# Editing a minibinder against a Sphingomonas Lrp/AsnC regulator

The starting design is an 84-residue minibinder that lays two helices against its target, an Lrp/AsnC family transcriptional regulator from Sphingomonas.

Target: MRRIGDLDSKDREILALLEADARRSVSDIGRVTGLSAPTVTERIARLRDIGVIRRFATQIDYAKVGLPTGAIIEFKPHQNRDAKAYEFVCGREEVRDIYLVTGSAMMVLIVRVADNVLLNELLVQLTQFGETRTSVILNTIEEWRPVFARESAGREDEAKI

Starting binder: GEAKKRRVARIMLERMKYDIREMRESKEEGDAERLEEVFEEARQFYEDNIEYFREVNRRLGGGQLEEFKELYEEAKEILEEYRQ

Computed backbone of the complex, before any changes:
Amino acid sequence: MRRIGDLDSKDREILALLEADARRSVSDIGRVTGLSAPTVTERIARLRDIGVIRRFATQIDYAKVGLPTGAIIEFKPHQNRDAKAYEFVCGREEVRDIYLVTGSAMMVLIVRVADNVLLNELLVQLTQFGETRTSVILNTIEEWRPVFARESAGREDEAKI
Amino acid sequence: GEAKKRRVARIMLERMKYDIREMRESKEEGDAERLEEVFEEARQFYEDNIEYFREVNRRLGGGQLEEFKELYEEAKEILEEYRQ
Repeated sequence: MRRIGDLDSKDREILALLEADARRSVSDIGRVTGLSAPTVTERIARLRDIGVIRRFATQIDYAKVGLPTGAIIEFKPHQNRDAKAYEFVCGREEVRDIYLVTGSAMMVLIVRVADNVLLNELLVQLTQFGETRTSVILNTIEEWRPVFARESAGREDEAKI
Repeated sequence: GEAKKRRVARIMLERMKYDIREMRESKEEGDAERLEEVFEEARQFYEDNIEYFREVNRRLGGGQLEEFKELYEEAKEILEEYRQ
């Protein structure tokens, strides 16, 4: 099994193209990278097998689908309530991301809801399971910033000539 | 459902792994008070949640119960090694 650090320049080019548009065809990737379509297919399959590509997904604008209110919730389950707290959190559609973090908080939740009334209702339920500290998201400045920039990958290749 | 229970068990396994990492660091630093405090937290967490893992194993299998037990054994070994 290959380690993640074994990405070559062509793997990085493929990843950059897919980060820009995951619907890009194998043929188009081949044209840009100079690889045959079968080779691109094989490389993408390997990148999935080793877990570099976790999944293909669509990023959605929360406000435009009726979920403009976001919050970051630091959540520390009460003693003896761990399993119930985790089951509650994992079952809530409002919870978009769950992080286990160092320090006193134990978990950080990213939530999206339609308004502050619904946010408060979720918080009231969470306090039955643990302590919370909430920061309301005023604006999202950046998210899902690409790891592999197509221009950077191309510039790197040119510099090596 | 079943996916939720597996996910909850995974979160708890990650919590135990964190405690073990913290114990190893405390041992390397010679911080006996912190080492014993983190172990007591791990022990309590294990006792509080072992029945959840037994139920998950009965319903779903998949090795999470065994991993949880192995992690707790590792925590005990770290403490025993330090006390020697």

On binder helix 1, V8, I11 and M12 gather around target Y86. Binder K4 and R7 meet target C90, K5 pairs with target E87, and R15 and Y18 reach the target's loop residues M106 and T102. Helix 2 sets Q44, F45, D48 and Y52 along the target stretch from Q79 to E87.

All structures and outcomes here come from computation, not from measurement in an assay. Each round edits the best design so far, the incumbent.

## Round 1: D48N

Binder D48 rests on target N80, near the similarly negative D82. What does neutral asparagine do?

Prediction: Binding is essentially unchanged. N48 only grazes N80, while binder Q44 gains a hydrogen bond to target Q79. The charge repulsion seems to cost little.

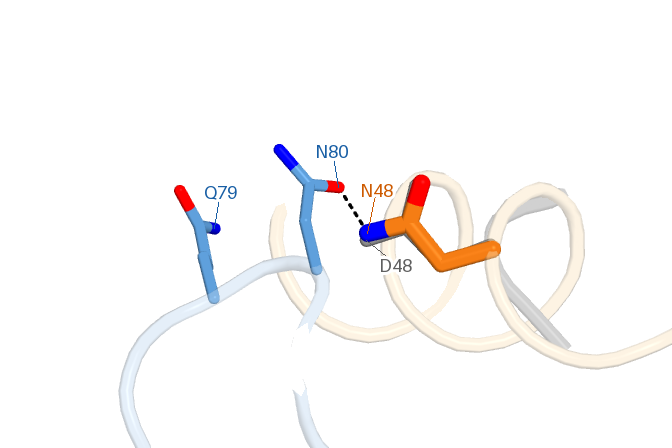
D48N beside target Q79 and N80, with the old side chain gray, the new one orange and target residues blue. These views use one predicted model apiece and draw its polar contacts as dashes; the text counts only contacts that most of the models share.

## Round 2: V8L

Binder V8 sits against target Y86, E87 and C90. How does leucine, one carbon larger, fare?

Prediction: It ranks far worse. The binder has no reliable placement, suggesting that this spot fits valine's compact shape closely.

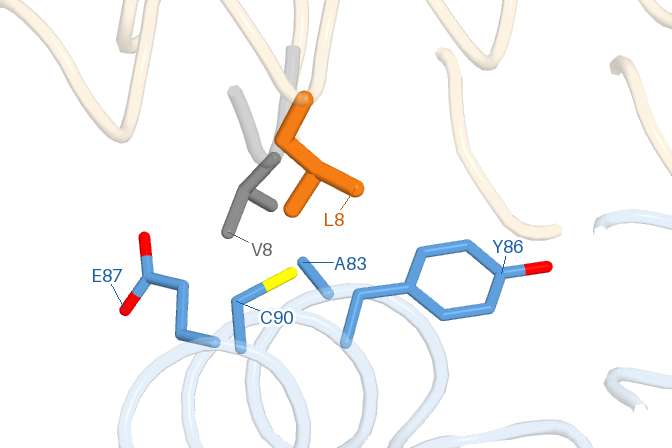
V8L with target A83, Y86, E87 and C90.

## Round 3: F45K

The ring of binder F45 lies against target D82. What happens with a positive lysine there?

Prediction: The variant ranks about level. K45 contacts target R81, which also gains a salt bridge to binder D48 and a backbone hydrogen bond to binder N49. These may simply offset the lost ring contact.

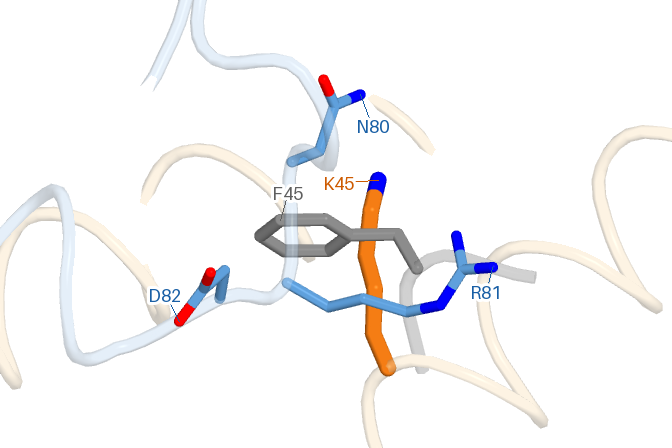
F45K with target N80, R81 and D82.

## Round 4: D48F

What if binder D48, next to target N80, becomes an aromatic phenylalanine?

Prediction: Binding stays about the same. F48 covers target Q79 and N80, and new contacts appear elsewhere without a clear benefit. Position 48 looks tolerant.

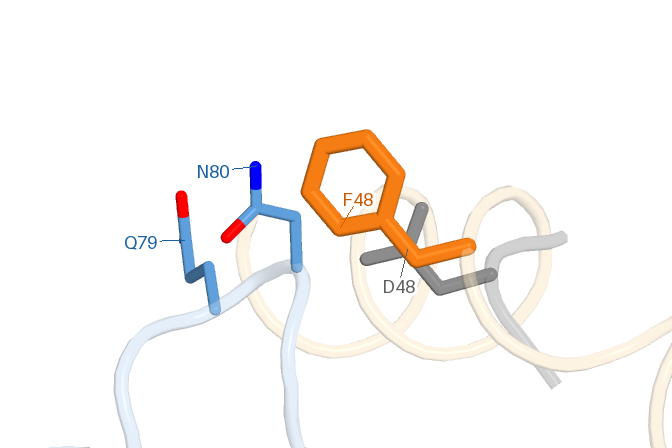
D48F with target Q79 and N80.

## Round 5: R7N, V8D, F45Y

Binder R7 hydrogen-bonds to the target's C90 backbone, V8 touches Y86, E87 and C90, and F45 meets D82. How do asparagine, aspartate and tyrosine compare?

Prediction: They score far below the incumbent, with no dependable pose. Placing an acid in valine's snug site beside E87 is a plausible cause, though no edit is isolated.

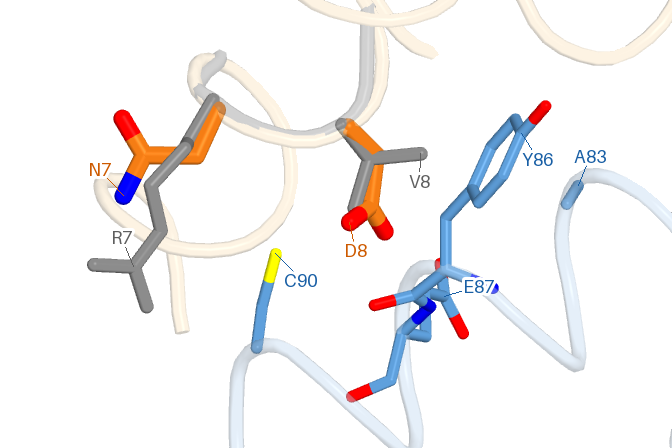
V8D and R7N, laid onto the earlier design's pose, with target A83, Y86, E87 and C90.

## Round 6: Q44R

Binder Q44 leans on target Q79. Does a longer, charged arginine matter?

Prediction: The ranking hardly moves. R44 just brushes Q79, and binder R7 loses its hydrogen bond to target C90, so neither contact appears decisive.

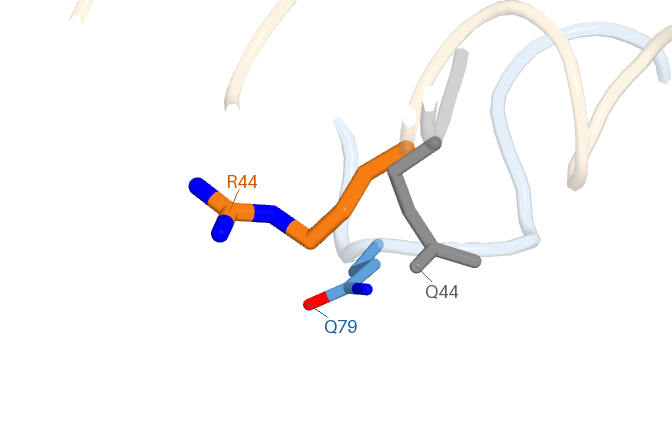
Q44R with target Q79.

## Round 7: N49R

Binder N49, on helix 2, lightly touches target D82 and A83. What does arginine do near that acid?

Prediction: The edit is predicted to weaken binding, and the pose becomes uncertain. Arginine may need more room than is available, despite its complementary charge.

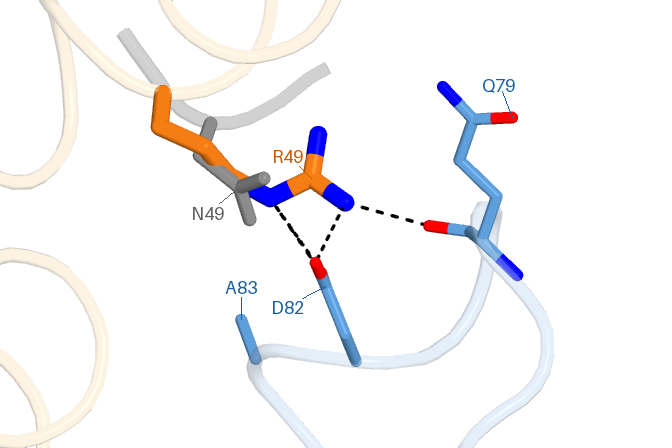
N49R with target Q79, D82 and A83.

## Round 8: I11T, F45L, D48E

Binder I11, F45 and D48 contact target Y86, D82 and N80, respectively. What follows from a polar threonine, a smaller leucine and a longer acid?

Prediction: This is expected to be a much weaker binder. No trustworthy pose emerges. Reduced hydrophobic cover for Y86 could be responsible, but the other edits may contribute.

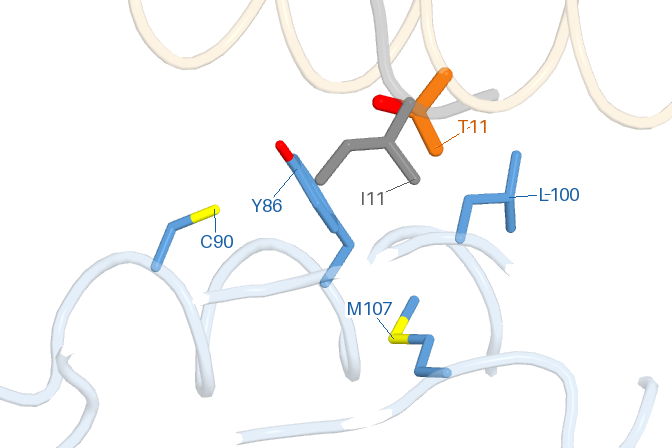
I11T with target Y86, C90, L100 and M107.

## Round 9: K5R, Y18T, Y52M

Target E87 forms a salt bridge with binder K5 and a hydrogen bond with Y52, while binder Y18 touches target T102. What comes of replacing all three?

Prediction: The variant ranks worse. None of the new side chains holds a steady target contact, and binder K4 leaves C90, although F45 gains Y86. Losing both polar links to E87 may explain part of the drop.

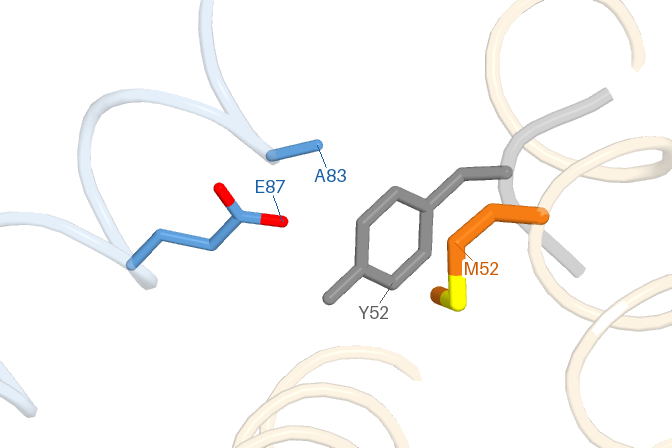
Y52M with target A83 and E87.

## Round 10: N49F

Binder N49 skims target D82 and A83. How does an uncharged ring fare in its place?

Prediction: Binding is sharply reduced in the model, which cannot settle the complex. As with arginine, excess bulk or loss of the small amide is a likely reason.

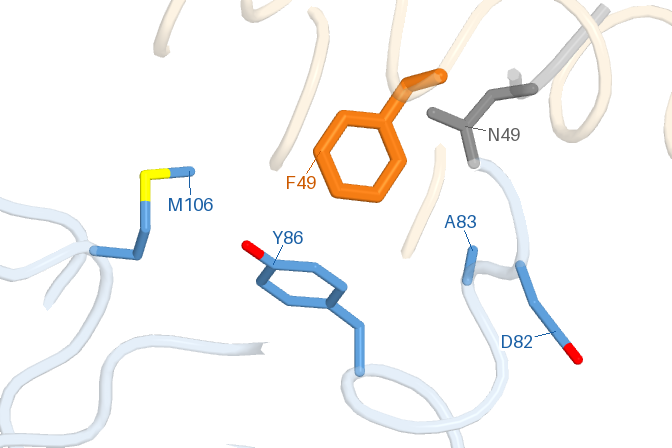
N49F with target D82, A83, Y86 and M106.

## Round 11: V8K, M12K, F45M

Binder V8 and M12 both contact target Y86, and F45 adjoins D82. What do two lysines and a methionine bring?

Prediction: The design ranks far worse and lacks a credible pose. Charges probably suit this hydrophobic cluster poorly, though the edits' effects cannot be separated.

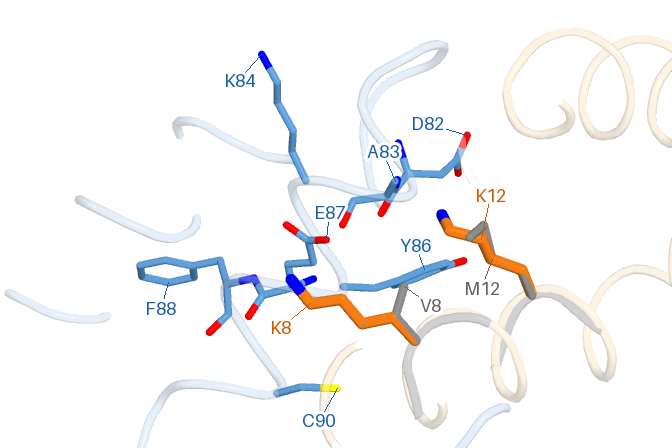
V8K and M12K, laid onto the earlier design's pose, with target residues including A83, Y86, E87 and C90.

## Round 12: M12V, E14I, Y18G

Binder M12 lies on target A83 and Y86, E14 grazes L100, and Y18 meets T102. How do valine, isoleucine and glycine perform?

Prediction: They score below the incumbent, leaving the placement unclear. Shorter side chains at 12 and 18 may lose packing, and glycine may loosen helix 1.

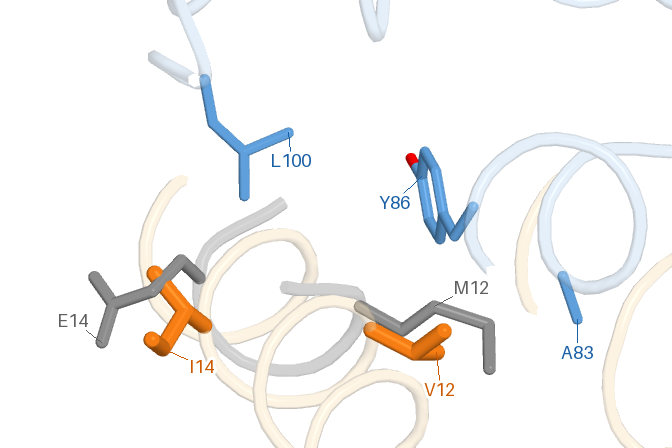
M12V and E14I with target A83, Y86 and L100.

## Round 13: N49K

What happens when flexible lysine replaces binder N49 at the edge of target D82 and A83?

Prediction: A far weaker binder is expected, with no reliable pose. Arginine, phenylalanine and lysine all lose here, which points to a need for a compact residue.

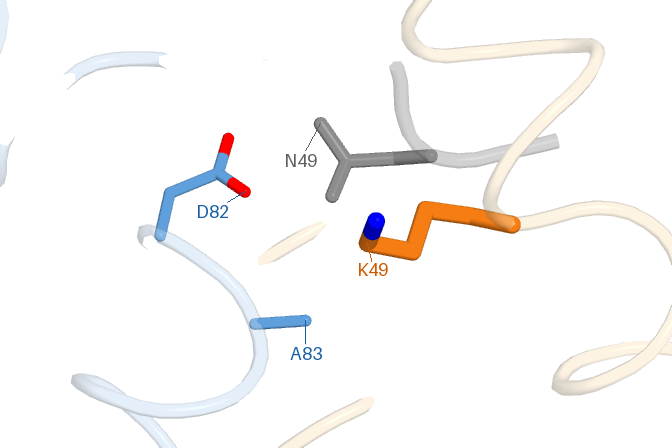
N49K with target D82 and A83.

## Round 14: K4N, R7K, Y18R

The incumbent is still the starting design, with K4 and R7 on target C90 and Y18 on target T102. What do asparagine, lysine and arginine change?

Prediction: The variant ranks better, and all three edits carry forward. R18 lies against target L100, T102 and M106 and hydrogen-bonds to the V101 and G103 backbone. N4 makes only light contact, K7 keeps C90 without the hydrogen bond, and binder M12 gains D82. Arginine's reach and hydrogen-bond donors plausibly suit the loop, but its contribution is not isolated.

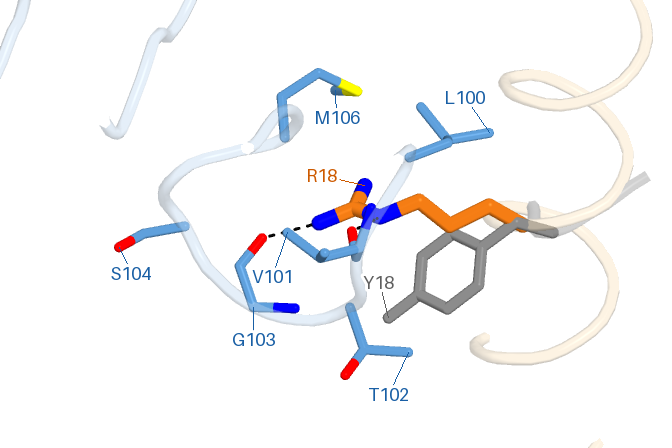
Y18R with target L100, V101, T102, G103, S104 and M106.

## Round 15: N4E, K7F, R15I

Binder N4 brushes target E87, C90 and G91, and K7 touches C90. Binder R15 now pairs with target D82 while resting on M106. How do an acid and two hydrophobic residues compare?

Prediction: They rank far worse, and the binder's position is unresolved. Removing the D82 salt bridge and putting glutamate near E87 could both hurt.

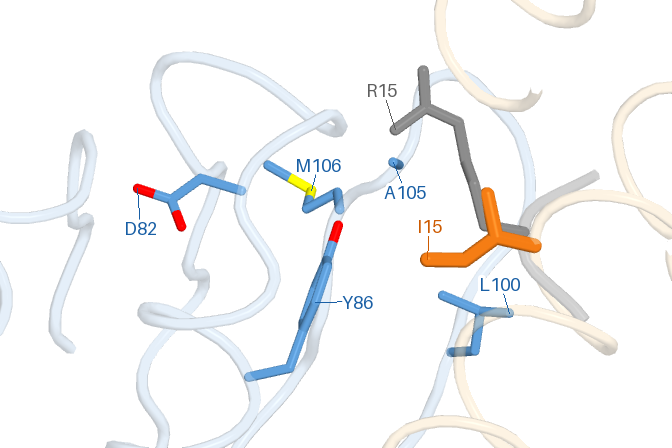
R15I with target D82, Y86, L100, A105 and M106.

## Round 16: N4I

Binder N4 makes only glancing contact with target E87, C90 and G91. What does isoleucine do?

Prediction: It is predicted to strengthen binding and joins the incumbent. I4 settles against E87 and C90, although binder R18 loses its packing with T102. A nonpolar side chain probably covers this end of the target helix better.

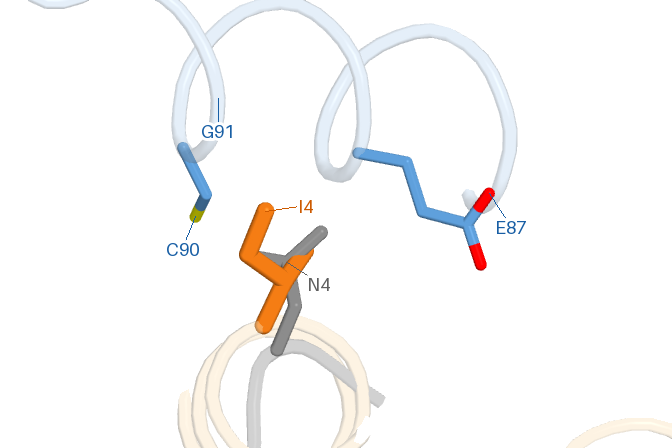
N4I with target E87, C90 and G91.

## Round 17: E55G

Binder E55, on helix 2, has no lasting target contact. Does trimming it to glycine matter?

Prediction: The ranking is effectively unchanged, so E55 stays. G55 also makes no steady contact, and the helix apparently tolerates it.

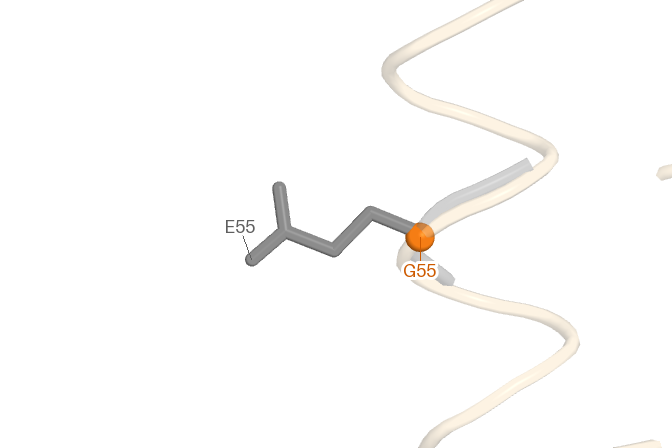
E55G, with no target residue close enough to draw.

## Round 18: F53M

Binder F53, also on helix 2, lacks a steady target contact. How does flexible methionine compare?

Prediction: It scores above the incumbent and is kept. M53 also stays off the target, while binder I4 gains contact with G91. The contacts do not clearly explain the gain; repacking within the binder is one possibility.

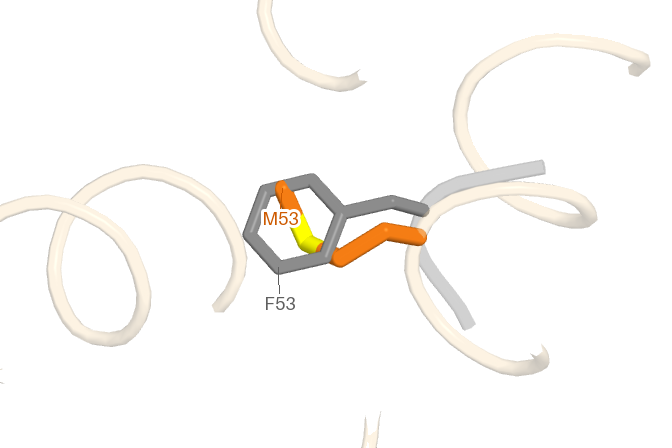
F53M, with no target residue close enough to draw.

## K4I, R7K, Y18R and F53M together

The best design carries these four edits, ranks far better than the start and has a confidently predicted interface.

Final binder: GEAIKRKVARIMLERMKRDIREMRESKEEGDAERLEEVFEEARQFYEDNIEYMREVNRRLGGGQLEEFKELYEEAKEILEEYRQ

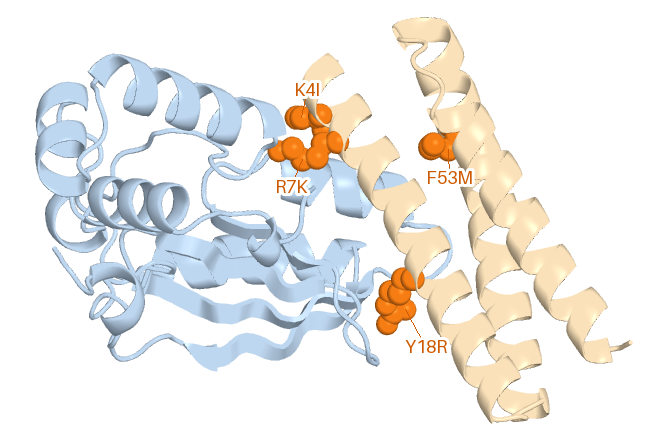
The final complex, with the target pale blue, the binder pale orange and side chains that differ from the start as orange spheres.

The predictions favor a hydrophobic cluster of binder V8, I11 and M12 around target Y86, with compact valine at position 8. On one side, they favor nonpolar I4 against target C90. On the other, R18 bonds to the target's loop backbone, though its benefit is seen only in combination. The best design also keeps K5 and Y52 as polar partners for target E87, R15 against M106, and small N49, which now hydrogen-bonds to D82. Away from the interface, methionine is preferred to phenylalanine at 53.

Binder positions 44, 45, 48 and 55 accept the single edits tried, without gain. The predictions argue against enlarging V8 or N49 and, less directly, against putting polar or charged residues in the Y86 cluster or removing the binder's links to target E87 and D82.